# Side-chain replacements in a nanobody against YgiN

The target was the quinol monooxygenase YgiN from Burkholderiales.

Target sequence: MGKTTMVRYKTHPGHAARNAELIAQVFAALARDRPAGIRYLVLRAEDGLSFTHVATLEDGLPVHPLTSLPEFQAFVADIRTRCEVPPEQTGAEVLGRYPA

Starting nanobody, numbered sequentially: QVQLVESGGGLVQAGGSLRLSCAASGSTSGILSQGWYRQAPGKQRELVATIDFFGVKNYADSVKGRFTISRDNAKNTVYLQMNSLKPEDTAVYYCRHVLYIGGKLRTYWGQGTQVTVSS

Backbone model:
Amino acid sequence: MGKTTMVRYKTHPGHAARNAELIAQVFAALARDRPAGIRYLVLRAEDGLSFTHVATLEDGLPVHPLTSLPEFQAFVADIRTRCEVPPEQTGAEVLGRYPA
Amino acid sequence: QVQLVESGGGLVQAGGSLRLSCAASGSTSGILSQGWYRQAPGKQRELVATIDFFGVKNYADSVKGRFTISRDNAKNTVYLQMNSLKPEDTAVYYCRHVLYIGGKLRTYWGQGTQVTVSS
């Protein structure tokens, strides 16, 4: 059983493309390293500016699969300067997933 | 440069409550992890609670159900609510932040705040 979190923010209009590029680098690194214990989905809303991250992390992992990743650290480094609405984190309960 | 300042420590009777605050100054973009550690006299510093970028919380077994970590991103402040305090919670409590800043990971510690729980 893992813990699920939503992170939501809205970038400034000129920063959404860079934000998406940084996210693409994170997912390339995940595909390369294939760390266990994480499910991770990132969405860009139809307004082109609003982003939602949904992450489920297993309990008791010896190394955090995202915050230890250099590409994720680079994504986080200046995220507040990219955003007109800064990141806000909310815990969540997964009620269902299909396919599983 | 990031500086961390703890507040809210003090003397309290067993069973009482305290709320610690850790205010960060300087650049606070790049935060990967924030947490509280404590060190009792003659003991090694130990983890109490952490909260990561996603808001995922982790607690030492000795404090689960009694302590709650939280944060206010707008105020750059992390809190530790300590309920049902016991004499064994007596320690200096330190705030710790891990940030990616200036192209590398950096760890910052506060100077500590004393919590004393009397029987």

Every structure and outcome here reflects a computational prediction of the interface, with nothing measured at the bench.

## Valine in place of Thr28 and Phe54

The first candidate put valine in place of both Thr28 in CDR1 and Phe54 in CDR2, and predicted binding fell sharply. No reliable complex emerged. Thr28 had only grazed target Arg80, whereas Phe54 had nestled among target Val7, Tyr40, Ala55, Leu66 and Phe72, so losing the ring was the likelier cause. The starting design remained the template, the best design so far.

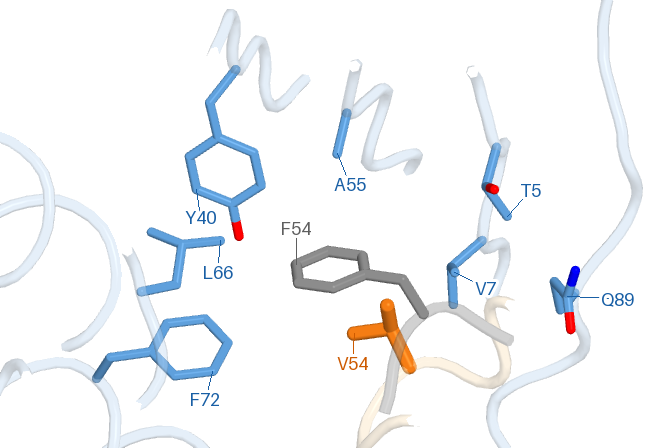
Valine (new, orange) in place of Phe54 (old, gray), with target residues in blue, including Val7, Tyr40 and Phe72. In every panel, a dashed line is a polar contact in that particular model; the text goes by what most predictions agree on, which may be fewer bonds.

## Valine in place of Tyr100, aspartate in place of Thr107

In CDR3, valine in place of Tyr100 and aspartate in place of Thr107 improved predicted binding. Valine still rested on target Gln73 and Ala77 but gave up Ala74, and neither residue at 107 made a steady contact. Binder Phe53 also gained packing against target Phe75, which may have helped, though neither replacement could be credited alone. Both entered the template.

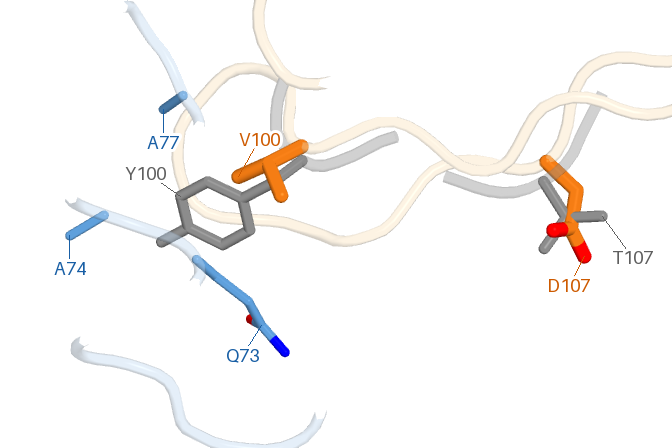
Valine in place of Tyr100 and aspartate in place of Thr107, with target Gln73, Ala74 and Ala77.

## Valine in place of Phe53, aspartate in place of Lys57

With valine in place of Phe53 and aspartate in place of Lys57, both in CDR2, predicted binding was greatly reduced. The nanobody could not be placed with confidence. Phe53 had lain against target Val7, Phe72, Phe75 and Val76, a hydrophobic patch that valine was probably too small to cover. Lys57 had made a backbone hydrogen bond to target Lys3, so its replacement may also have mattered.

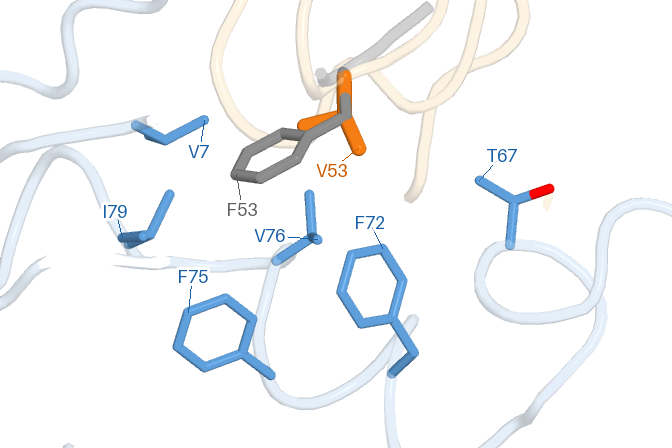
Valine in place of Phe53, with target Val7, Phe72, Phe75 and Val76.

## Arginine in place of Ile31, tyrosine in place of Phe53

Arginine in place of Ile31 in CDR1, together with tyrosine in place of Phe53, reduced predicted binding severely. Ile31 had merely brushed target Val76, while arginine brought a positive charge close to target Arg80. Tyrosine retained target Phe72 and Val76 but lost Val7 and Phe75. Charge repulsion and a hydroxyl in greasy surroundings were both plausible penalties.

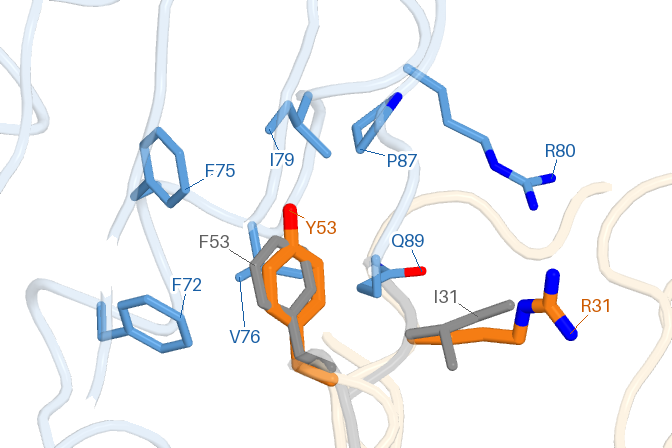
Tyrosine in place of Phe53 and arginine in place of Ile31, with target Phe72, Val76 and Arg80.

## Leucine in place of Ile31

Leucine in place of Ile31 left predicted binding essentially unchanged. Both isomers only skimmed target Val76. Binder Leu32 lost its packing on target Gln73, and binder Phe53 on target Val7, without evident cost. The template kept isoleucine.

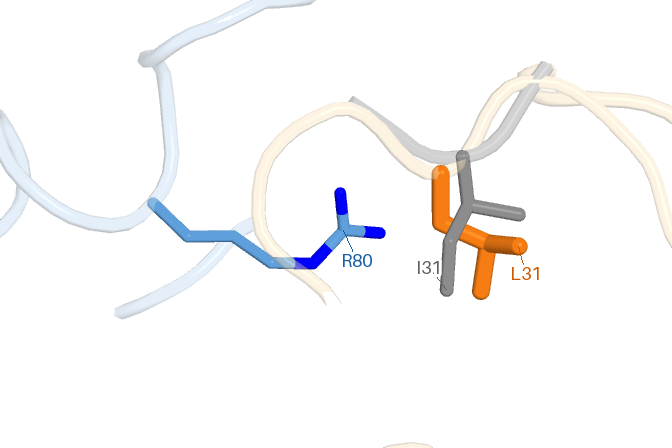
Leucine in place of Ile31, with target Arg80.

## Tyrosine in place of Gly30

A candidate with tyrosine in place of Gly30 in CDR1 showed a large drop in predicted binding. It had no dependable bound arrangement. Glycine had made backbone-to-backbone hydrogen bonds with Val76 and Ala77 in a target helix, a close approach that probably left little room for a bulky side chain.

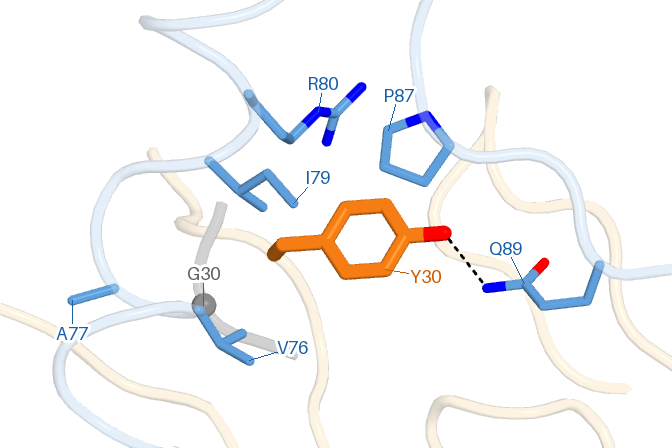
Tyrosine in place of Gly30, with target Val76, Ala77 and Arg80.

## Lysine in place of Phe54

Putting lysine in place of Phe54 greatly reduced predicted binding. No convincing complex formed. The ring had been surrounded by target Val7, Tyr40, Ala55, His64, Leu66 and Phe72, and this largely nonpolar pocket presumably offered little compensation for burying a charge.

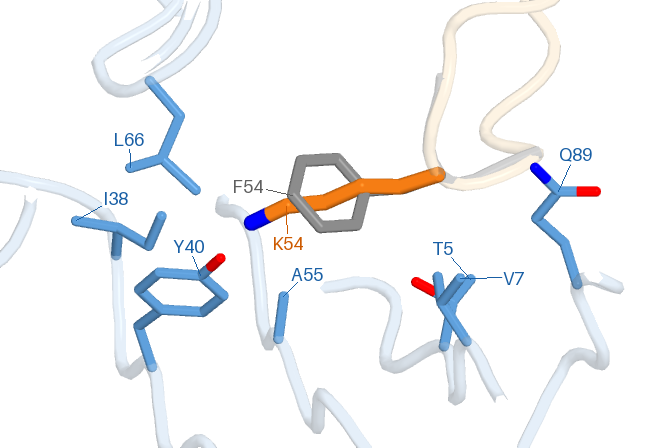
Lysine in place of Phe54, overlaid on the template's pose, with target Val7, Tyr40 and Leu66.

## Serine in place of Asp52, isoleucine in place of Phe54

When CDR2 carried serine in place of Asp52 and isoleucine in place of Phe54, predicted binding dropped steeply. The nanobody's position became uncertain. Gone were the aspartate that had hydrogen-bonded to target His64 and the ring that had filled the neighboring pocket. As with valine earlier, hydrophobicity alone seemed insufficient at 54, although neither aliphatic residue was tested by itself.

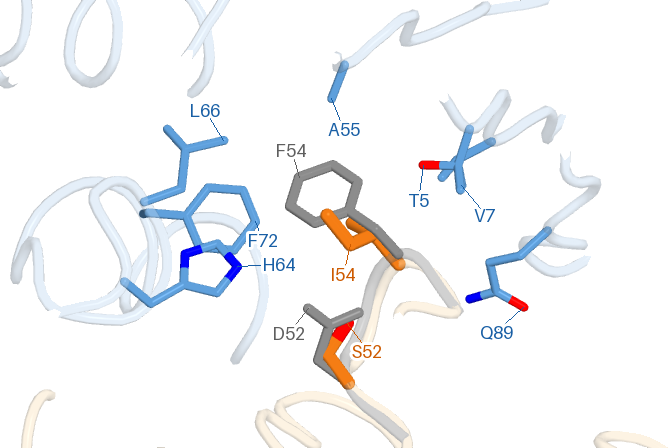
Isoleucine in place of Phe54 and serine in place of Asp52, overlaid on the template's pose, with target His64, Leu66 and Phe72.

## Tryptophan in place of Phe53

Tryptophan in place of Phe53 improved predicted binding. It preserved the packing against target Val7, Phe72, Phe75 and Val76 and the backbone hydrogen bond to target Gln89, while extending to target Ile79 and Pro87. The larger indole apparently filled this hydrophobic hollow more completely, outweighing binder Phe54's lost contact with target Val7. This candidate became the template.

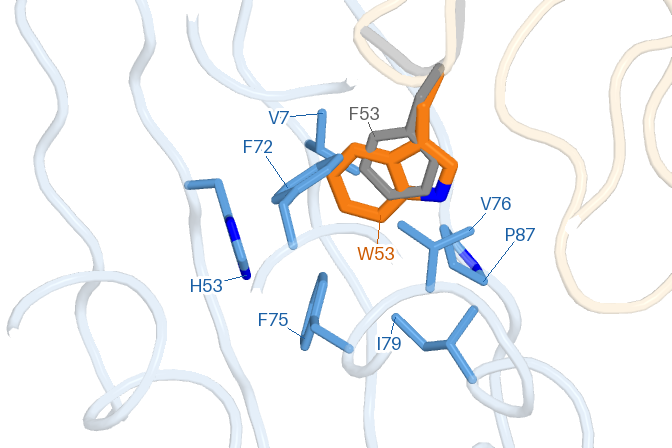
Tryptophan in place of Phe53, with target Phe72, Phe75, Ile79 and Pro87.

## Phenylalanine in place of Leu32 and Trp53

With phenylalanine in place of both Leu32 in CDR1 and Trp53, predicted binding was much reduced. Phe32 met the same target residues as leucine had: Thr67, Phe72, Gln73 and Val76. The smaller ring at 53 lost target Val7 and Pro87, and a hydrogen bond that the template's Thr28 made to target Arg80 disappeared. Removing the indole probably explained part of the loss, but the contacts left Phe32's share unclear.

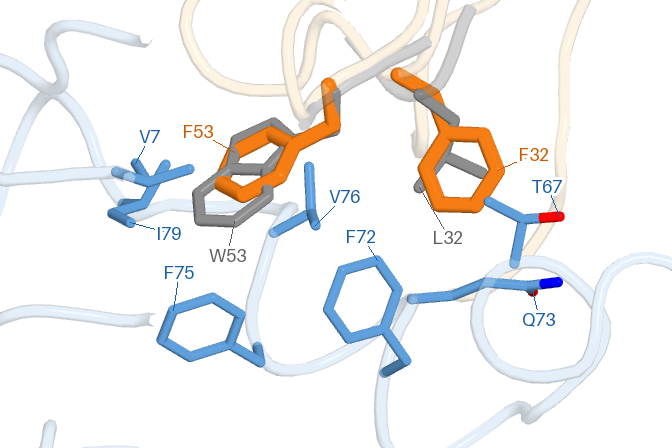
Phenylalanine in place of Trp53 and Leu32, with target Val7, Thr67, Phe72 and Val76.

## Threonine in place of Ser29

Threonine in place of Ser29 in CDR1 made no appreciable difference to predicted binding. Serine's hydrogen bond to the backbone of target Ala77 gave way to glancing contacts with target Val76, Ala77 and Arg80. Binder Thr28 lost its bond to target Arg80, while binder Phe54 regained target Val7, perhaps in compensation. Serine stayed in the template.

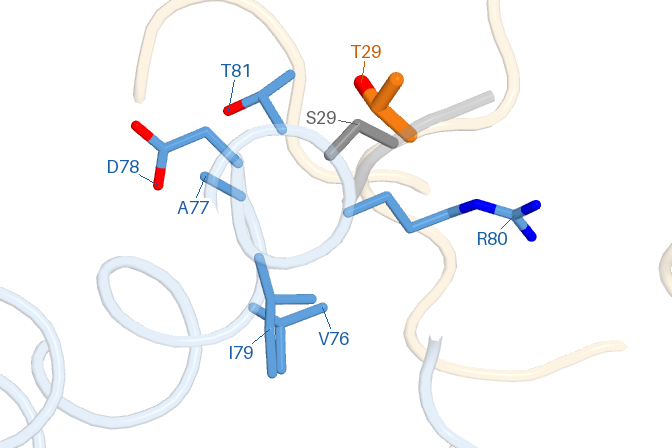
Threonine in place of Ser29, with target residues Val76 through Thr81.

## Phenylalanine in place of Gly30, tyrosine in place of Leu32

Pairing phenylalanine in place of Gly30 with tyrosine in place of Leu32 cut predicted binding drastically. There was no trustworthy pose to inspect. A ring at 30 probably obstructed the backbone's approach to target Val76 and Ala77, and any separate cost of disturbing leucine's packing could not be resolved.

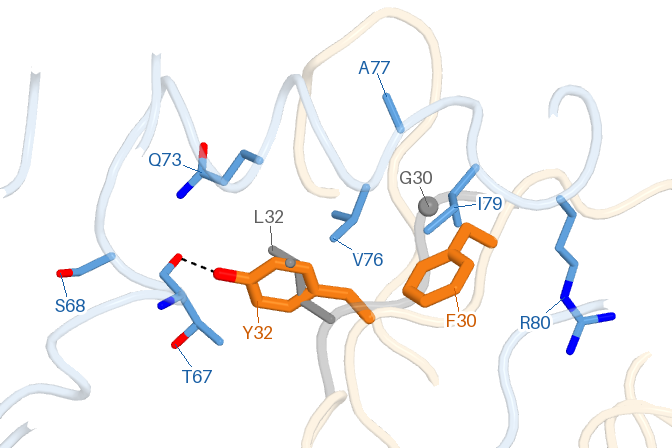
Tyrosine in place of Leu32 and phenylalanine in place of Gly30, with target Thr67, Gln73, Val76 and Ala77.

## Tyrosine in place of Ser29 and Gly30

Tyrosine in place of both Ser29 and Gly30 brought a large reduction in predicted binding. Tyr30 lay along target Asp78, Ile79 and Arg80 and hydrogen-bonded to the arginine's backbone, but Tyr29 scarcely reached the target. The new contacts apparently could not make up for the lost hydrogen bonds to the backbone of target Val76 and Ala77.

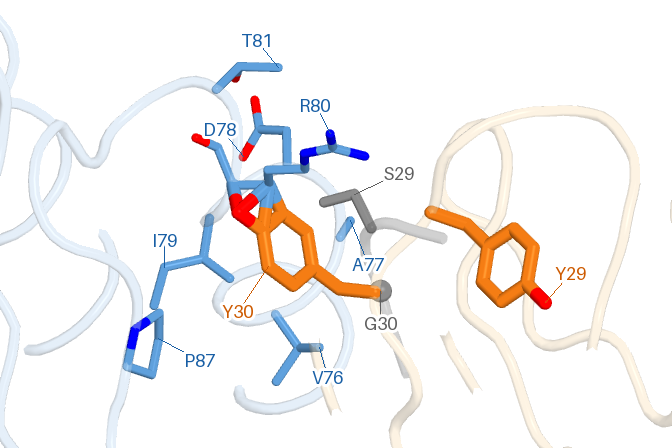
Tyrosine in place of Gly30 and Ser29, with target residues Val76 through Thr81.

## Tyrosine in place of Gly30, glutamine in place of Asn58

This candidate combined tyrosine in place of Gly30 with glutamine in place of Asn58 in CDR2, and predicted binding fell far below the template's. Tyr30 leaned on target Val76, Ile79 and Arg80, but the hydrogen bonds from binder positions 28, 29 and 30 all vanished. Position 58 only traded a faint contact with target Lys3 for one with target Gly60. Tyrosine, already damaging alone, was the probable cause.

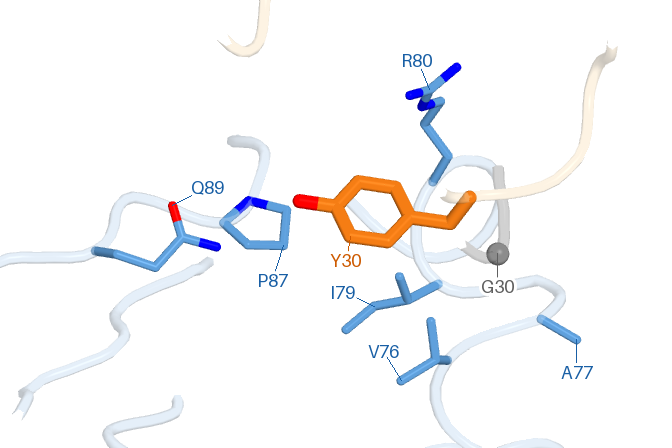
Tyrosine in place of Gly30, with target Val76, Ile79 and Arg80.

## Isoleucine in place of Thr28, aspartate in place of Ser29

With isoleucine in place of Thr28 and aspartate in place of Ser29, predicted binding was greatly improved. Where serine had bonded to the backbone of target Ala77, aspartate hydrogen-bonded to the backbone of target Ile79, Arg80 and Thr81 and to the Thr81 side chain. It also packed against target Asp78 and Arg80. Ile28 held that arginine through its backbone, replacing threonine's side-chain bond.

A short carboxylate is well suited to accepting hydrogen bonds from clustered backbone amides and a hydroxyl. That offered a plausible explanation, although the two replacements were never separated. Both joined the template.

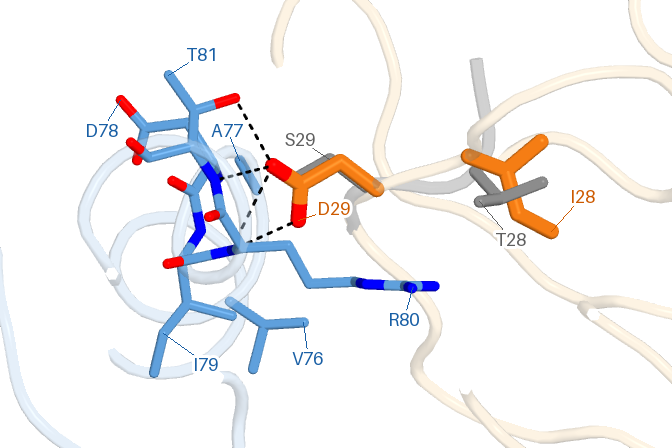
Aspartate in place of Ser29 and isoleucine in place of Thr28, with target Ile79, Arg80 and Thr81.

## Tyrosine in place of Asp29, asparagine in place of Gly55

Tyrosine in place of Asp29, alongside asparagine in place of Gly55 in CDR2, sharply reduced predicted binding. Aspartate's hydrogen-bond network gave way to light contact with target Ala77 and Arg80, probably the main loss. Asn55 settled against target Gln89, which glycine had hardly reached, but binder Lys57 lost its backbone bond to target Lys3.

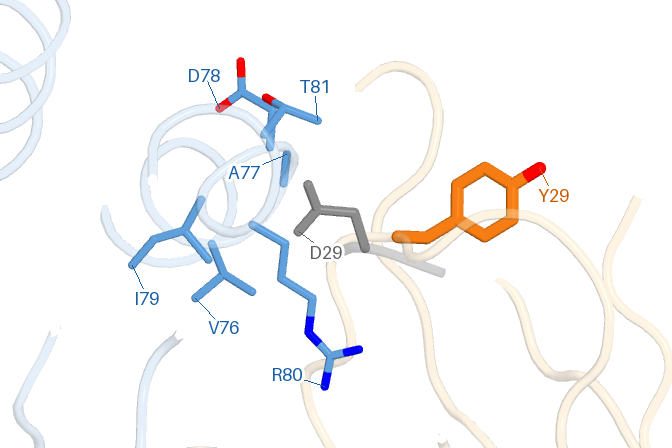
Tyrosine in place of Asp29, with target Ala77, Arg80 and Thr81.

## Glutamine in place of Gly55, threonine in place of Leu105

Glutamine in place of Gly55 and threonine in place of Leu105 in CDR3 left predicted binding about level. Gln55 packed against target Gln89 and hydrogen-bonded to its backbone. The smaller Thr105 largely gave up leucine's contact with target Gln73, and binder Leu32 lost its packing on target Phe72 and Val76. Gains and losses may have cancelled, and neither replacement was kept.

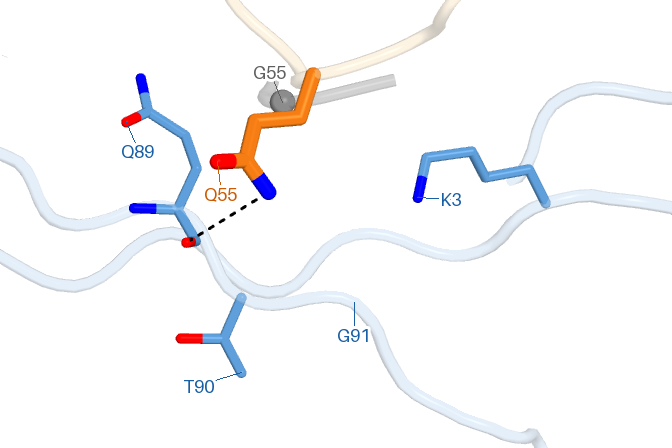
Glutamine in place of Gly55, with target Lys3, Gln89 and Thr90.

## The resulting design

The best design overall carried Ile28, Asp29, Trp53, Val100 and Asp107. Its predicted binding was greatly improved over the start, and its interface was modelled with confidence.

Final sequence: QVQLVESGGGLVQAGGSLRLSCAASGSIDGILSQGWYRQAPGKQRELVATIDWFGVKNYADSVKGRFTISRDNAKNTVYLQMNSLKPEDTAVYYCRHVLVIGGKLRDYWGQGTQVTVSS

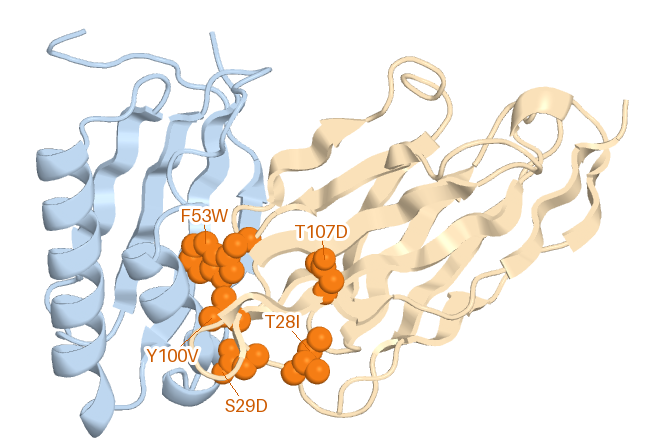
The whole final complex, with the target pale blue, the binder pale orange and side chains that differ from the start as orange spheres.

The predictions favored a pair of aromatic anchors in CDR2: tryptophan at 53, spanning the target's hydrophobic surface from Val7 and Phe72 to Ile79 and Pro87, and phenylalanine at 54, seated among target Tyr40, Ala55 and Leu66. In CDR1 they favored aspartate at 29, introduced with isoleucine at 28, to engage the target backbone from Ile79 to Thr81, and glycine at 30 to let the loop lie against the helix. Binder Leu32 and Val100 added nonpolar packing, while binder Asp52 bonded to target His64, and framework Asn73 and Asn76 to target Arg80.

The predictions argued against rings at binder positions 29 and 30, smaller or charged residues at 54 and, less certainly, valine or tyrosine at 53 or a positive charge near target Arg80. Extra packing was a poor trade when it displaced CDR1's hydrogen bonds to the target backbone.